# An antibody Fv and its interface with Q0ATU2

The starting design was an antibody Fv that found no well-defined position on its target, the protein with UniProt accession Q0ATU2. All structures and outcomes here were computed, and none was checked by experiment. Residues are numbered sequentially along each chain.

Target: MLDKKARIRTSREYRNVFEKGKRLSGRFLIIYYVENALDNNRFGFITNKKIGMAVIRNRIKRQLRAIVREYQGQVKNKHDIVLVARAGIGKSSFEGMEKDYIAIMKKAGLFARNANKID

Starting design: VH: QVQLVQSGAEVKKPGASVKVSCKASGYTFTEYDINWVRQATGQGLEWMGWMNPNSGNTGYAQKFQGRVTMTRNTSISTAYMELSSLRSEDTAVYYCARDLGYDSGEFYFDYWGQGTTVTVSS VL: QSVLTQPPSVSAAPGQKVTISCSGSSSNIGNNYVSWYQQLPGTAPKLLIYDNNKRPSGIPDRFSGSKSGTSATLGITGLQTGDEADYYCGTWDSSLSAGYVFGGGTKLTVL

A model of the two together, with the target as the first chain:
Amino acid sequence: MLDKKARIRTSREYRNVFEKGKRLSGRFLIIYYVENALDNNRFGFITNKKIGMAVIRNRIKRQLRAIVREYQGQVKNKHDIVLVARAGIGKSSFEGMEKDYIAIMKKAGLFARNANKID
Amino acid sequence: QVQLVQSGAEVKKPGASVKVSCKASGYTFTEYDINWVRQATGQGLEWMGWMNPNSGNTGYAQKFQGRVTMTRNTSISTAYMELSSLRSEDTAVYYCARDLGYDSGEFYFDYWGQGTTVTVSS
Amino acid sequence: QSVLTQPPSVSAAPGQKVTISCSGSSSNIGNNYVSWYQQLPGTAPKLLIYDNNKRPSGIPDRFSGSKSGTSATLGITGLQTGDEADYYCGTWDSSLSAGYVFGGGTKLTVL
């Protein structure tokens, strides 16, 4: 579970990331990210109705939060990051979502040096 | 079947620019990144950067930052790499390669173009 | 200057086994998956191994990969004259100038 301080909470905070941030698409995820003025990172999660019913969307949100929590100590500080689930994500495995997240975050330059879950 | 077909050989003078094309077929062009890799004669492979065809976003190796531009035209499934301010040490074979790292969490290049020779000489 | 160190050359007779090493650091091999590429003379590179030890479809099982700490190894058994090529390891480097890096390459000669 992400700490209260590590959550994007308000519509204004989300809008700032979408309007001023960079966008990078993966196979199952899109990330939007922007530097913030804080000492920490904040994460937001969006699953829209095209993904499926509420039970499916809630499962995907839980899985994405678990992935982010596992790698959060490895993310460069001072960023607001929004994860948007793509329509096909419901057919992916947890491992597939995790691999997509890792690839996107590496390409975005958001992982700190030596940041990896693997070994 | 996946193919990446590159434009033909180029001969350029120092200070000029070169633009190499890479036409993709056999897959949905916007679903995979295109990377560019070069190889000088008798030397190893050197990664230049990645380009996401869906968004147009790029990431360049530091050595090429400021000299390289990677673009695409999604309507014809074609990626482009332009290198400016050419020097003799830019003489190399330039490859485009498809990035499949999303499924593995890592980058690797599963399909490669045939290469484009760029010669920079006076 | 290659970030990943490979021997410049290796050789062995047909039918024998050879290994090719790739040495890096925690910012590359240590924390990222390794791939191997085969480059036959006059051709583009071809993916041989990904995710440290996995083979793409069409690559025979006499090609194998492994990783330990900050080193990776490509193994080739049952050597054939058609295996004579340059071999490159590659991985993501997560250092300050994050990007993909290749080893310097190893020329395999089948005698």
């Amino acid at each position: 579970m992400l700490d209260k301080k590590a959550r994007i909470r308000t519509s204004r905070e989300y809008r700032n990331v979408f309007e001023k941030g960079k966008r990078l698409s993966g196979r199952f995820l899109i990330i939007y990210y922007v530097e913030n003025a804080l000492d920490n990172n904040r994460f937001g999660f969006i699953t829209n109705k095209k993904i499926g019913m509420a039970v499916i969307r809630n499962r995907i949100k839980r899985q994405l939060r678990a992935i982010v929590r596992e790698y959060q100590g490895q993310v460069k500080n001072k960023h607001d990051i929004v994860l948007v689930a793509r329509a096909g994500i419901g057919k992916s495995s947890f491992e597939g979502m995790e691999k997509d997240y890792i690839a996107i975050m590496k390409k975005a330059g958001l992982f700190a040096r030596n940041a990896n879950k693997i070994d | 079947q996946v193919q990446l077909v590159q434009s033909g050989a180029e001969v350029k003078k120092p200070g000029a620019s070169v633009k190499v094309s890479c036409k993709a077929s056999g897959y949905t062009f916007t679903e995979y990144d295109i990377n560019w890799v070069r190889q000088a004669t008798g030397q190893g492979l050197e990664w230049m950067g990645w380009m996401n065809p869906n968004s147009g976003n790029t990431g360049y190796a530091q050595k090429f930052q400021g000299r390289v531009t990677m673009t695409r035209n999604t309507s014809i499934s074609t990626a482009y790499m332009e290198l400016s301010s050419l020097r003799s040490e830019d003489t190399a074979v330039y490859y485009c390669a498809r990035d499949l790292g999303y499924d593995s969490g890592e980058f690797y290049f599963d399909y490669w173009g045939q290469g484009t020779t760029v010669t920079v000489s006076s | 200057q290659s970030v990943l160190t490979q021997p410049p050359s290796v050789s062995a007779a047909p039918g024998q086994k050879v290994t090719i090493s790739c040495s890096g650091s925690s910012s590359n091999i240590g924390n990222n998956y390794v791939s191997w590429y085969q480059q036959l003379p006059g051709t583009a590179p071809k993916l041989l191994i990904y995710d440290n030890n996995k083979r793409p479809s069409g690559i025979p099982d006499r090609f194998s990969g492994s990783k330990s700490g900050t080193s990776a190894t490509l193994g080739i058994t049952g050597l054939q004259t058609g295996d004579e090529a340059d071999y490159y390891c590659g991985t993501w480097d997560s250092s300050l100038s994050a990007g993909y890096v290749f080893g310097g390459g190893t020329k395999l000669t089948v005698l």

## The heavy-chain loops and CDR-L1

Round 1 put tyrosine in place of heavy Glu31, which had no assignable partner in the unsettled complex. Predicted binding stayed equally poor, and the Fv still could not be placed reliably.

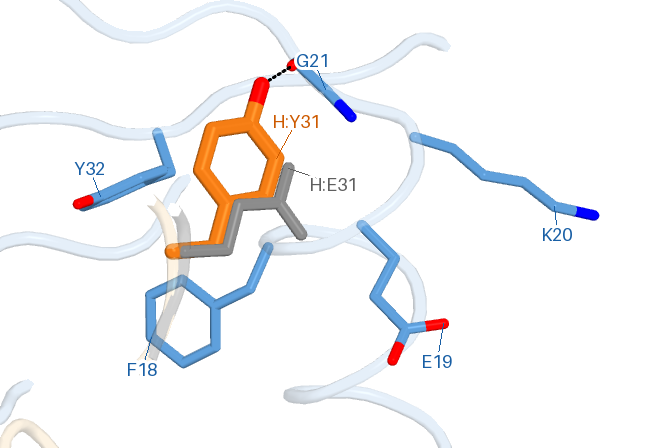
Tyrosine (orange) in place of heavy Glu31 (gray), with target Phe18, Glu19, Lys20 and Tyr32 (blue) and the old binder overlaid on the new pose. The close-ups each come from a single predicted structure, whose polar contacts are dashed; the discussion ignores those that don't recur across predictions.

Round 2 returned to the start, with threonine in place of both heavy Asn54 and Gly105, and isoleucine, glutamate and arginine in place of light Ser26, Ser27 and Asn31. By the model, this variant was no more likely to bind, and its position remained uncertain.

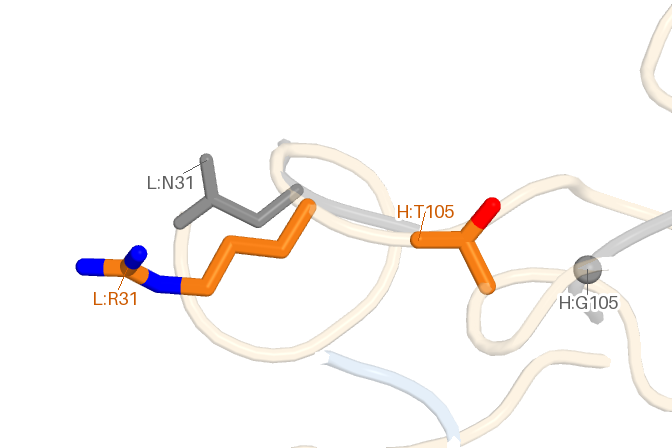
Threonine in place of heavy Gly105 and arginine in place of light Asn31, with the old binder overlaid on the new pose.

Round 3 tried serine in place of heavy Glu31 and aspartate in place of heavy Glu106. No gain was predicted and no definite contacts emerged, so the starting design was retained.

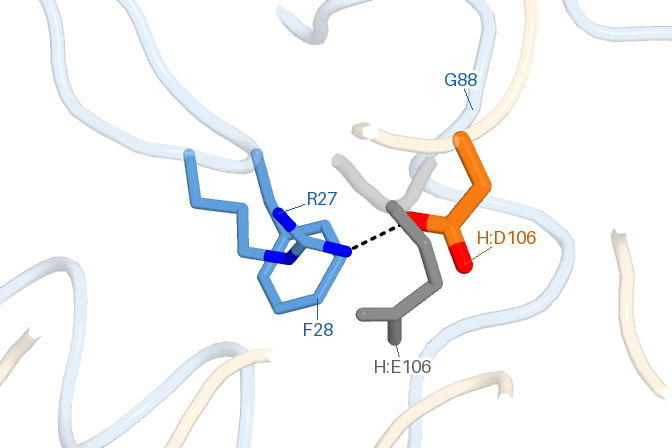
Aspartate in place of heavy Glu106, overlaid in the new pose with target Arg27, Phe28 and Gly88.

Round 4 combined serine, tryptophan and two aspartates in place of heavy Glu31, Tyr32, Asn54 and Asn57 with serine in place of light Asn31. The predicted gain was large, making this the best design so far.

The Fv now had a defined position. In CDR-H2, heavy Asp54 formed a salt bridge with target Arg86, while heavy Asp57 paired with target Arg23, rested against Leu24 and hydrogen-bonded to the Ser25 backbone. Heavy Trp32 lay against target Arg27, which heavy Ser31 grazed. Light Ser31 contacted target Asn114, hydrogen-bonding to its backbone, and used its own backbone to bond to target Asn116. Matching carboxylates to arginines plausibly oriented the Fv, although no replacement could be credited alone.

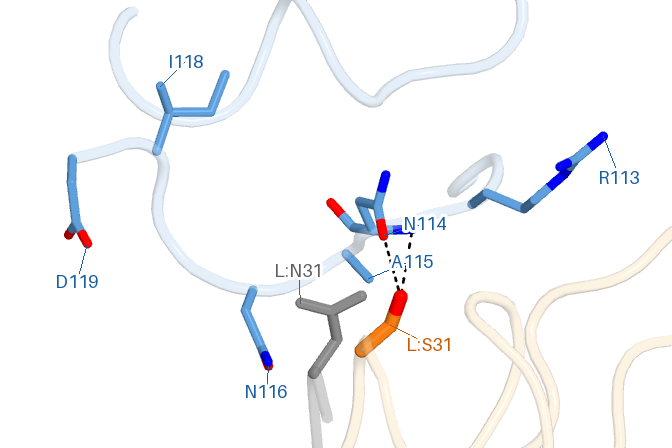
Serine in place of light Asn31, beside target Arg113, Asn114, Ala115 and Asn116.

Round 5 put glutamine in place of both heavy Asp33, which formed a salt bridge with target Lys107, and light Ser27, which leaned on target Arg113. The pair was computed to be strongly unfavorable and was dropped. The Fv lost its defined position, perhaps because neutral glutamine could not balance the lysine's charge, though the light replacement may have contributed.

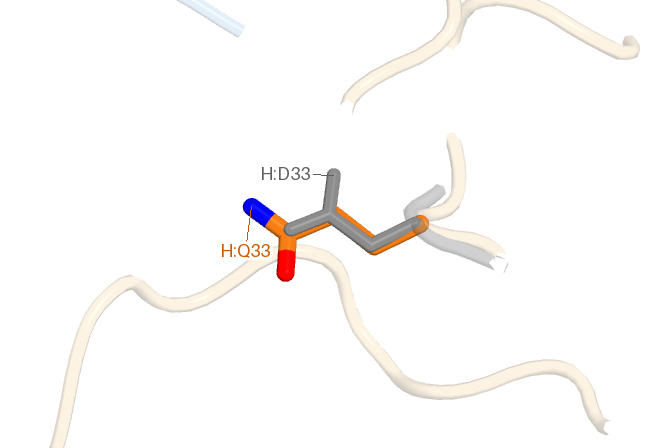
Glutamine in place of heavy Asp33, with the old binder overlaid on the new pose.

## The heavy chain and target residues 23 to 27

Round 6 introduced tyrosine in place of both heavy Trp32, which lay against target Arg27, and heavy Leu100, which had no lasting partner. A slight predicted gain carried both forward. Heavy Tyr32 only brushed the arginine and heavy Tyr100 made no consistent contact, leaving the gain unexplained.

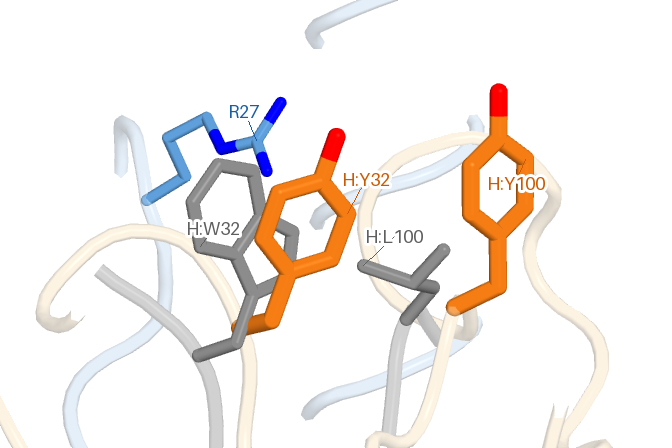
Tyrosines in place of heavy Trp32 and Leu100, with target Arg27.

Round 7 tested histidine in place of heavy Asn52, which hydrogen-bonded to the target Ser25 backbone, and leucine in place of heavy Tyr100. The variant was far less likely to bind, by the model, and was set aside. No reliable arrangement remained. Since leucine had been tolerated earlier, histidine was the likelier cause: its ring may not fit where the smaller amide met the backbone.

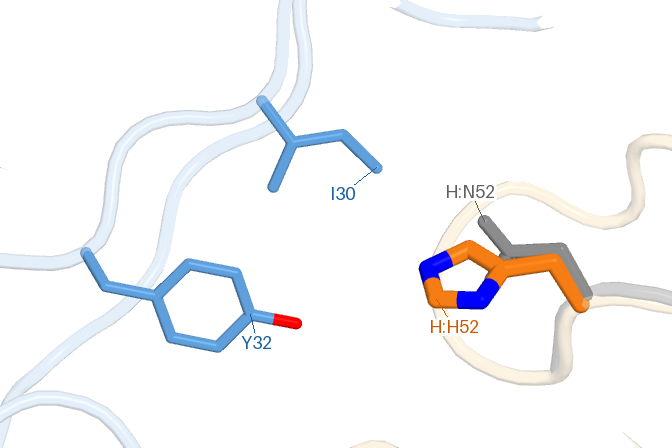
Histidine in place of heavy Asn52, overlaid in the new pose with target Ile30 and Tyr32.

Round 8 paired leucine in place of heavy Tyr100 with serine in place of heavy Asp57, the partner of target Arg23, Leu24 and Ser25. Predicted binding hardly moved, and neither was kept. Heavy Ser57 hydrogen-bonded to the target Arg23 backbone, while light Tyr33 lost contact with target Asn116. The salt bridge to Arg23 therefore seemed dispensable.

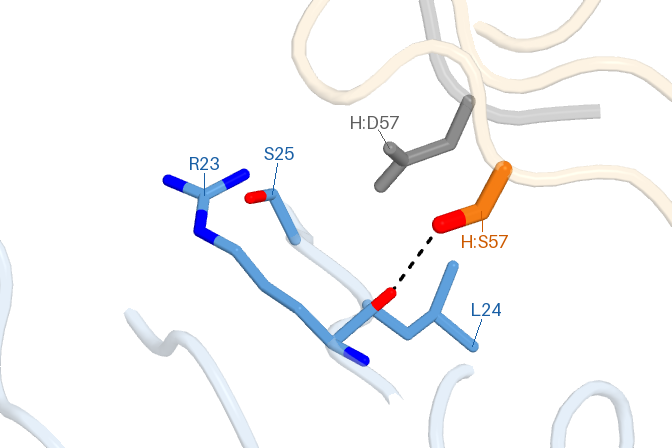
Serine in place of heavy Asp57, beside target Arg23, Leu24 and Ser25.

Round 9 again put leucine in place of heavy Tyr100, now with serine in place of heavy Gly59; neither old residue regularly touched the target. The combination was expected to help slightly and became the best design so far. The new residues found no steady partners, and heavy Tyr102 lost a hydrogen bond to the target Ser25 backbone, so the contacts offered no explanation.

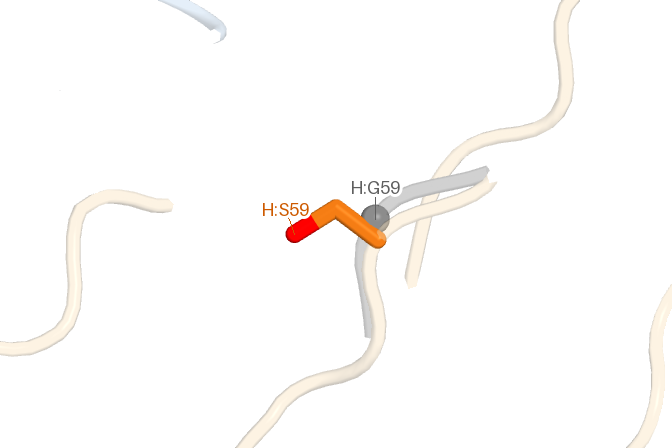
Serine in place of heavy Gly59, with no target residue nearby.

Round 10 tried glycine in place of heavy Ser59 and asparagine in place of heavy Ser31, whose backbone hydrogen-bonded to target Arg27. The computed effect was about neutral, and both serines stayed. Heavy Asn31 made the same bond, presumably because a main-chain interaction can survive a change of side chain.

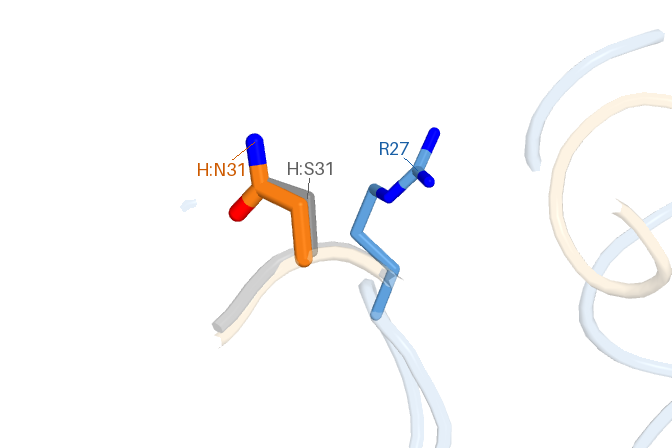
Asparagine in place of heavy Ser31, beside target Arg27.

## CDR-H3, the edge of CDR-H2 and the light-chain loops

Round 11 placed glycine and tryptophan in place of heavy Ser59 and Tyr108, both without persistent target contacts. Expected binding was much the same, and the variant was not adopted. Even the larger ring gained no lasting partner.

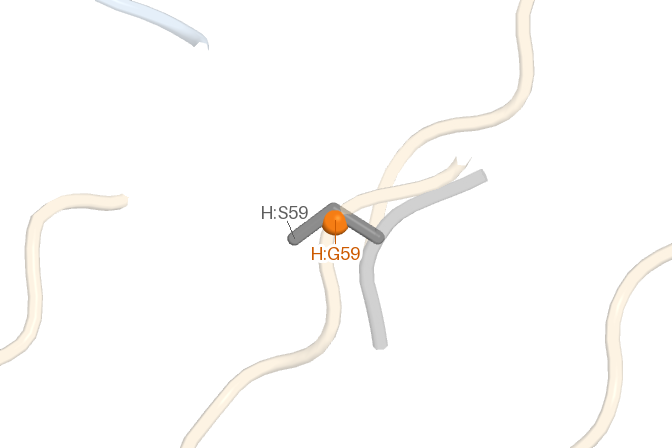
Glycine in place of heavy Ser59, with no target residue nearby.

Round 12 put serine in place of the unengaged heavy Leu100 and alanine in place of light Ser31, which touched target Asn114 and hydrogen-bonded to its backbone. This was expected to be a stronger binder and became the best design so far. Light Ala31 still rested against Asn114 without the hydrogen bond, and heavy Ser100 had no regular partner. These contacts did not account for the gain, which might have reflected the shape or solvation of either loop.

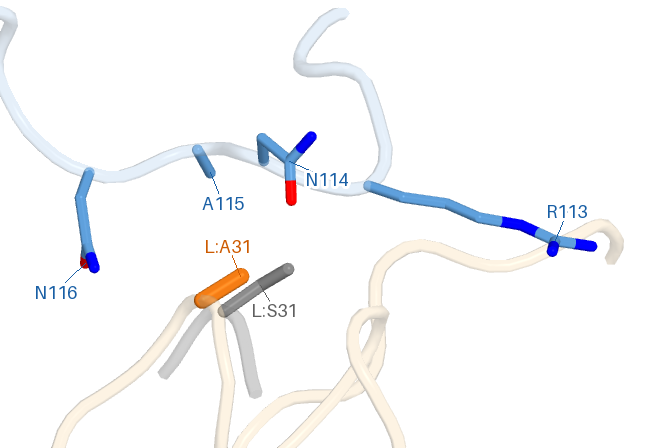
Alanine in place of light Ser31, beside target Arg113, Asn114, Ala115 and Asn116.

Round 13 combined glycine in place of heavy Ser59 with threonine in place of light Ala98, which skimmed target Lys106 and Gly109. Neither gain nor loss was predicted, so the round 12 design stood. Light Thr98 settled against target Gly109, apparently adding little.

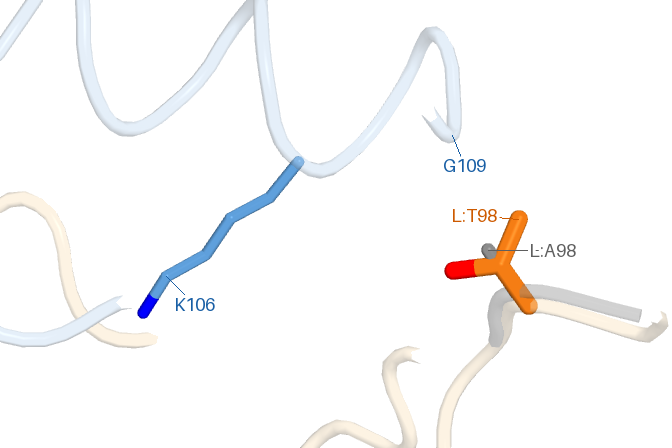
Threonine in place of light Ala98, beside target Lys106 and Gly109.

Round 14 tried glycine in place of heavy Ser59 and isoleucine in place of light Leu96, neither a steady contact. The variant was about as likely to bind, by the model, and was not retained. Both positions remained unengaged, which probably explained the indifference.

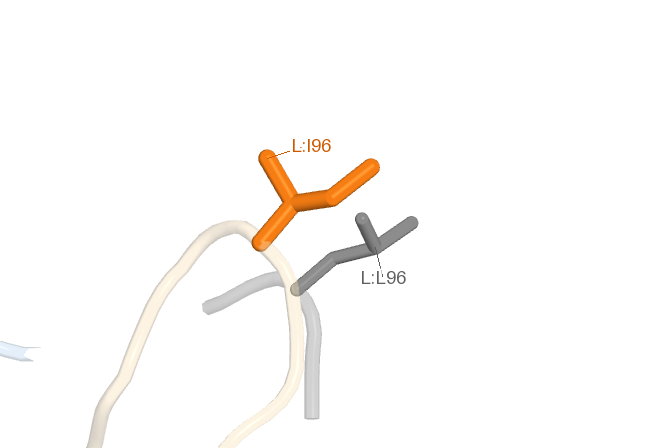
Isoleucine in place of light Leu96, with no target residue nearby.

Round 15 put asparagine in place of light Ala31, which touched target Asn114, and aspartate in place of light Asn32, which hydrogen-bonded to target Lys106. The prediction was essentially unchanged, and neither was carried forward. The light Asn31 backbone bonded to target Asn114 and Asn116, light Asp32 formed a salt bridge with target Lys106, and both leaned on Asn114. Light Tyr33 also met target Asn116, and light Ser94 bonded to the target Ala112 backbone. The cost of stripping water from polar groups may have offset these additions.

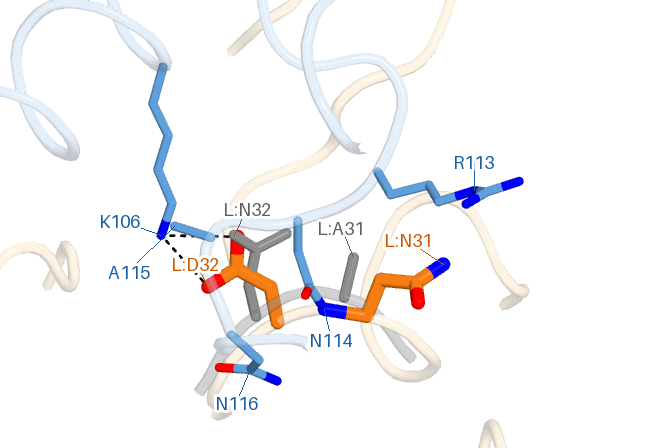
Asparagine and aspartate in place of light Ala31 and Asn32, with target Lys106 and Arg113 through Asn116.

Round 16 tested glycine and phenylalanine in place of the unengaged heavy Ser59 and Tyr108. They were expected neither to help nor to hurt, and were left out. Neither made a steady contact, and the tyrosine hydroxyl appeared unimportant, as in round 11.

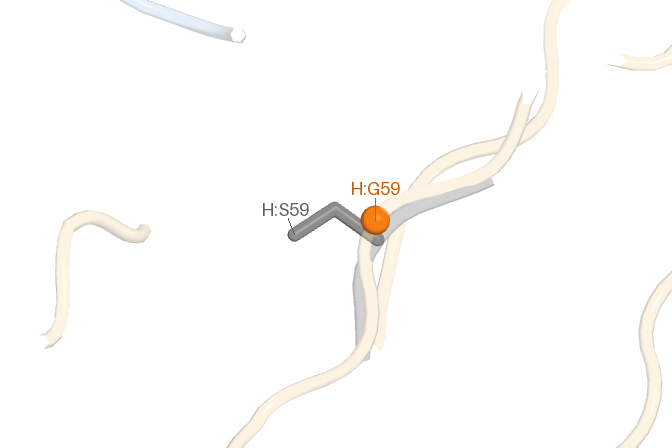
Glycine in place of heavy Ser59, with no target residue in view.

Round 17 repeated asparagine and aspartate in place of light Ala31 and Asn32, adding threonine in place of heavy Glu106, which formed a salt bridge with target Lys106. Computed binding stayed about level, and the replacements were not kept. Heavy Thr106 only grazed target Lys106 and Asn116, while light Asp32 paired with the lysine. Both new light residues hydrogen-bonded to target Asn114, as did the light Ser27 backbone. Light Asn31 also touched target Arg113, and light Tyr33 reached target Asn116 and Lys117. The light chain may thus have compensated for the lost heavy-chain salt bridge.

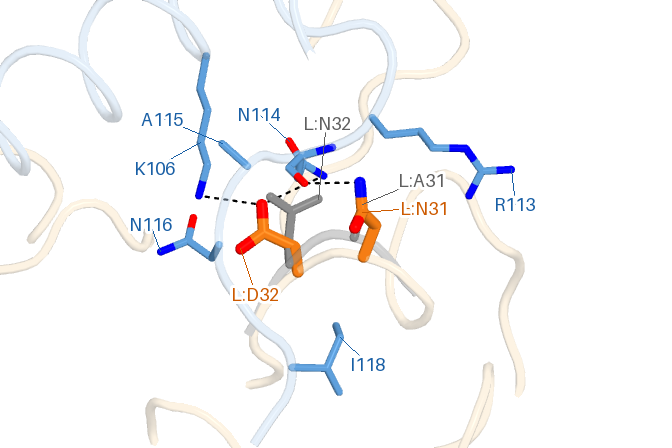
Asparagine and aspartate in place of light Ala31 and Asn32, with target Lys106, Arg113 through Asn116, and Ile118.

## The whole interface

The best design overall came from round 12 and represented a large predicted gain over the start. It differed by heavy Ser31, Asp54, Asp57, Ser59 and Ser100, and light Ala31.

Final design: VH: QVQLVQSGAEVKKPGASVKVSCKASGYTFTSYDINWVRQATGQGLEWMGWMNPDSGDTSYAQKFQGRVTMTRNTSISTAYMELSSLRSEDTAVYYCARDSGYDSGEFYFDYWGQGTTVTVSS VL: QSVLTQPPSVSAAPGQKVTISCSGSSSNIGANYVSWYQQLPGTAPKLLIYDNNKRPSGIPDRFSGSKSGTSATLGITGLQTGDEADYYCGTWDSSLSAGYVFGGGTKLTVL

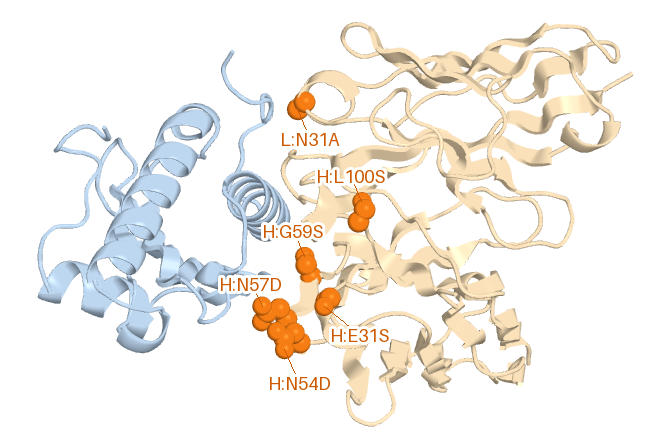
The final complex, with the target pale blue, the binder pale orange and side chains that differ from the start as orange spheres.

The predictions favored acidic side chains facing this basic surface. Heavy Asp33 and Asp99 paired with target Lys107, heavy Asp54 with target Arg86, heavy Asp103 with target Arg27, and heavy Glu106 with target Lys106. Aromatic residues, never varied, supplied most of the packing. Heavy Trp50 met target Leu24 and Lys107, heavy Tyr102 covered target Gly26, Arg27 and Ala103, and heavy Phe107 and light Trp92 lay against both helical lysines.

Along the target strand, the predictions favored compact hydrogen-bonding residues: asparagine at heavy 52 and aspartate or serine at heavy 57. They also favored a small alanine at light 31, against target Asn114, in combination with serine at heavy 100. Extra polar contacts with that target loop and different rings at heavy 108 brought no evident benefit. The replacements to avoid were a neutral glutamine at heavy 33 and a bulkier histidine at heavy 52, each the likely, though not isolated, cause of a large predicted loss.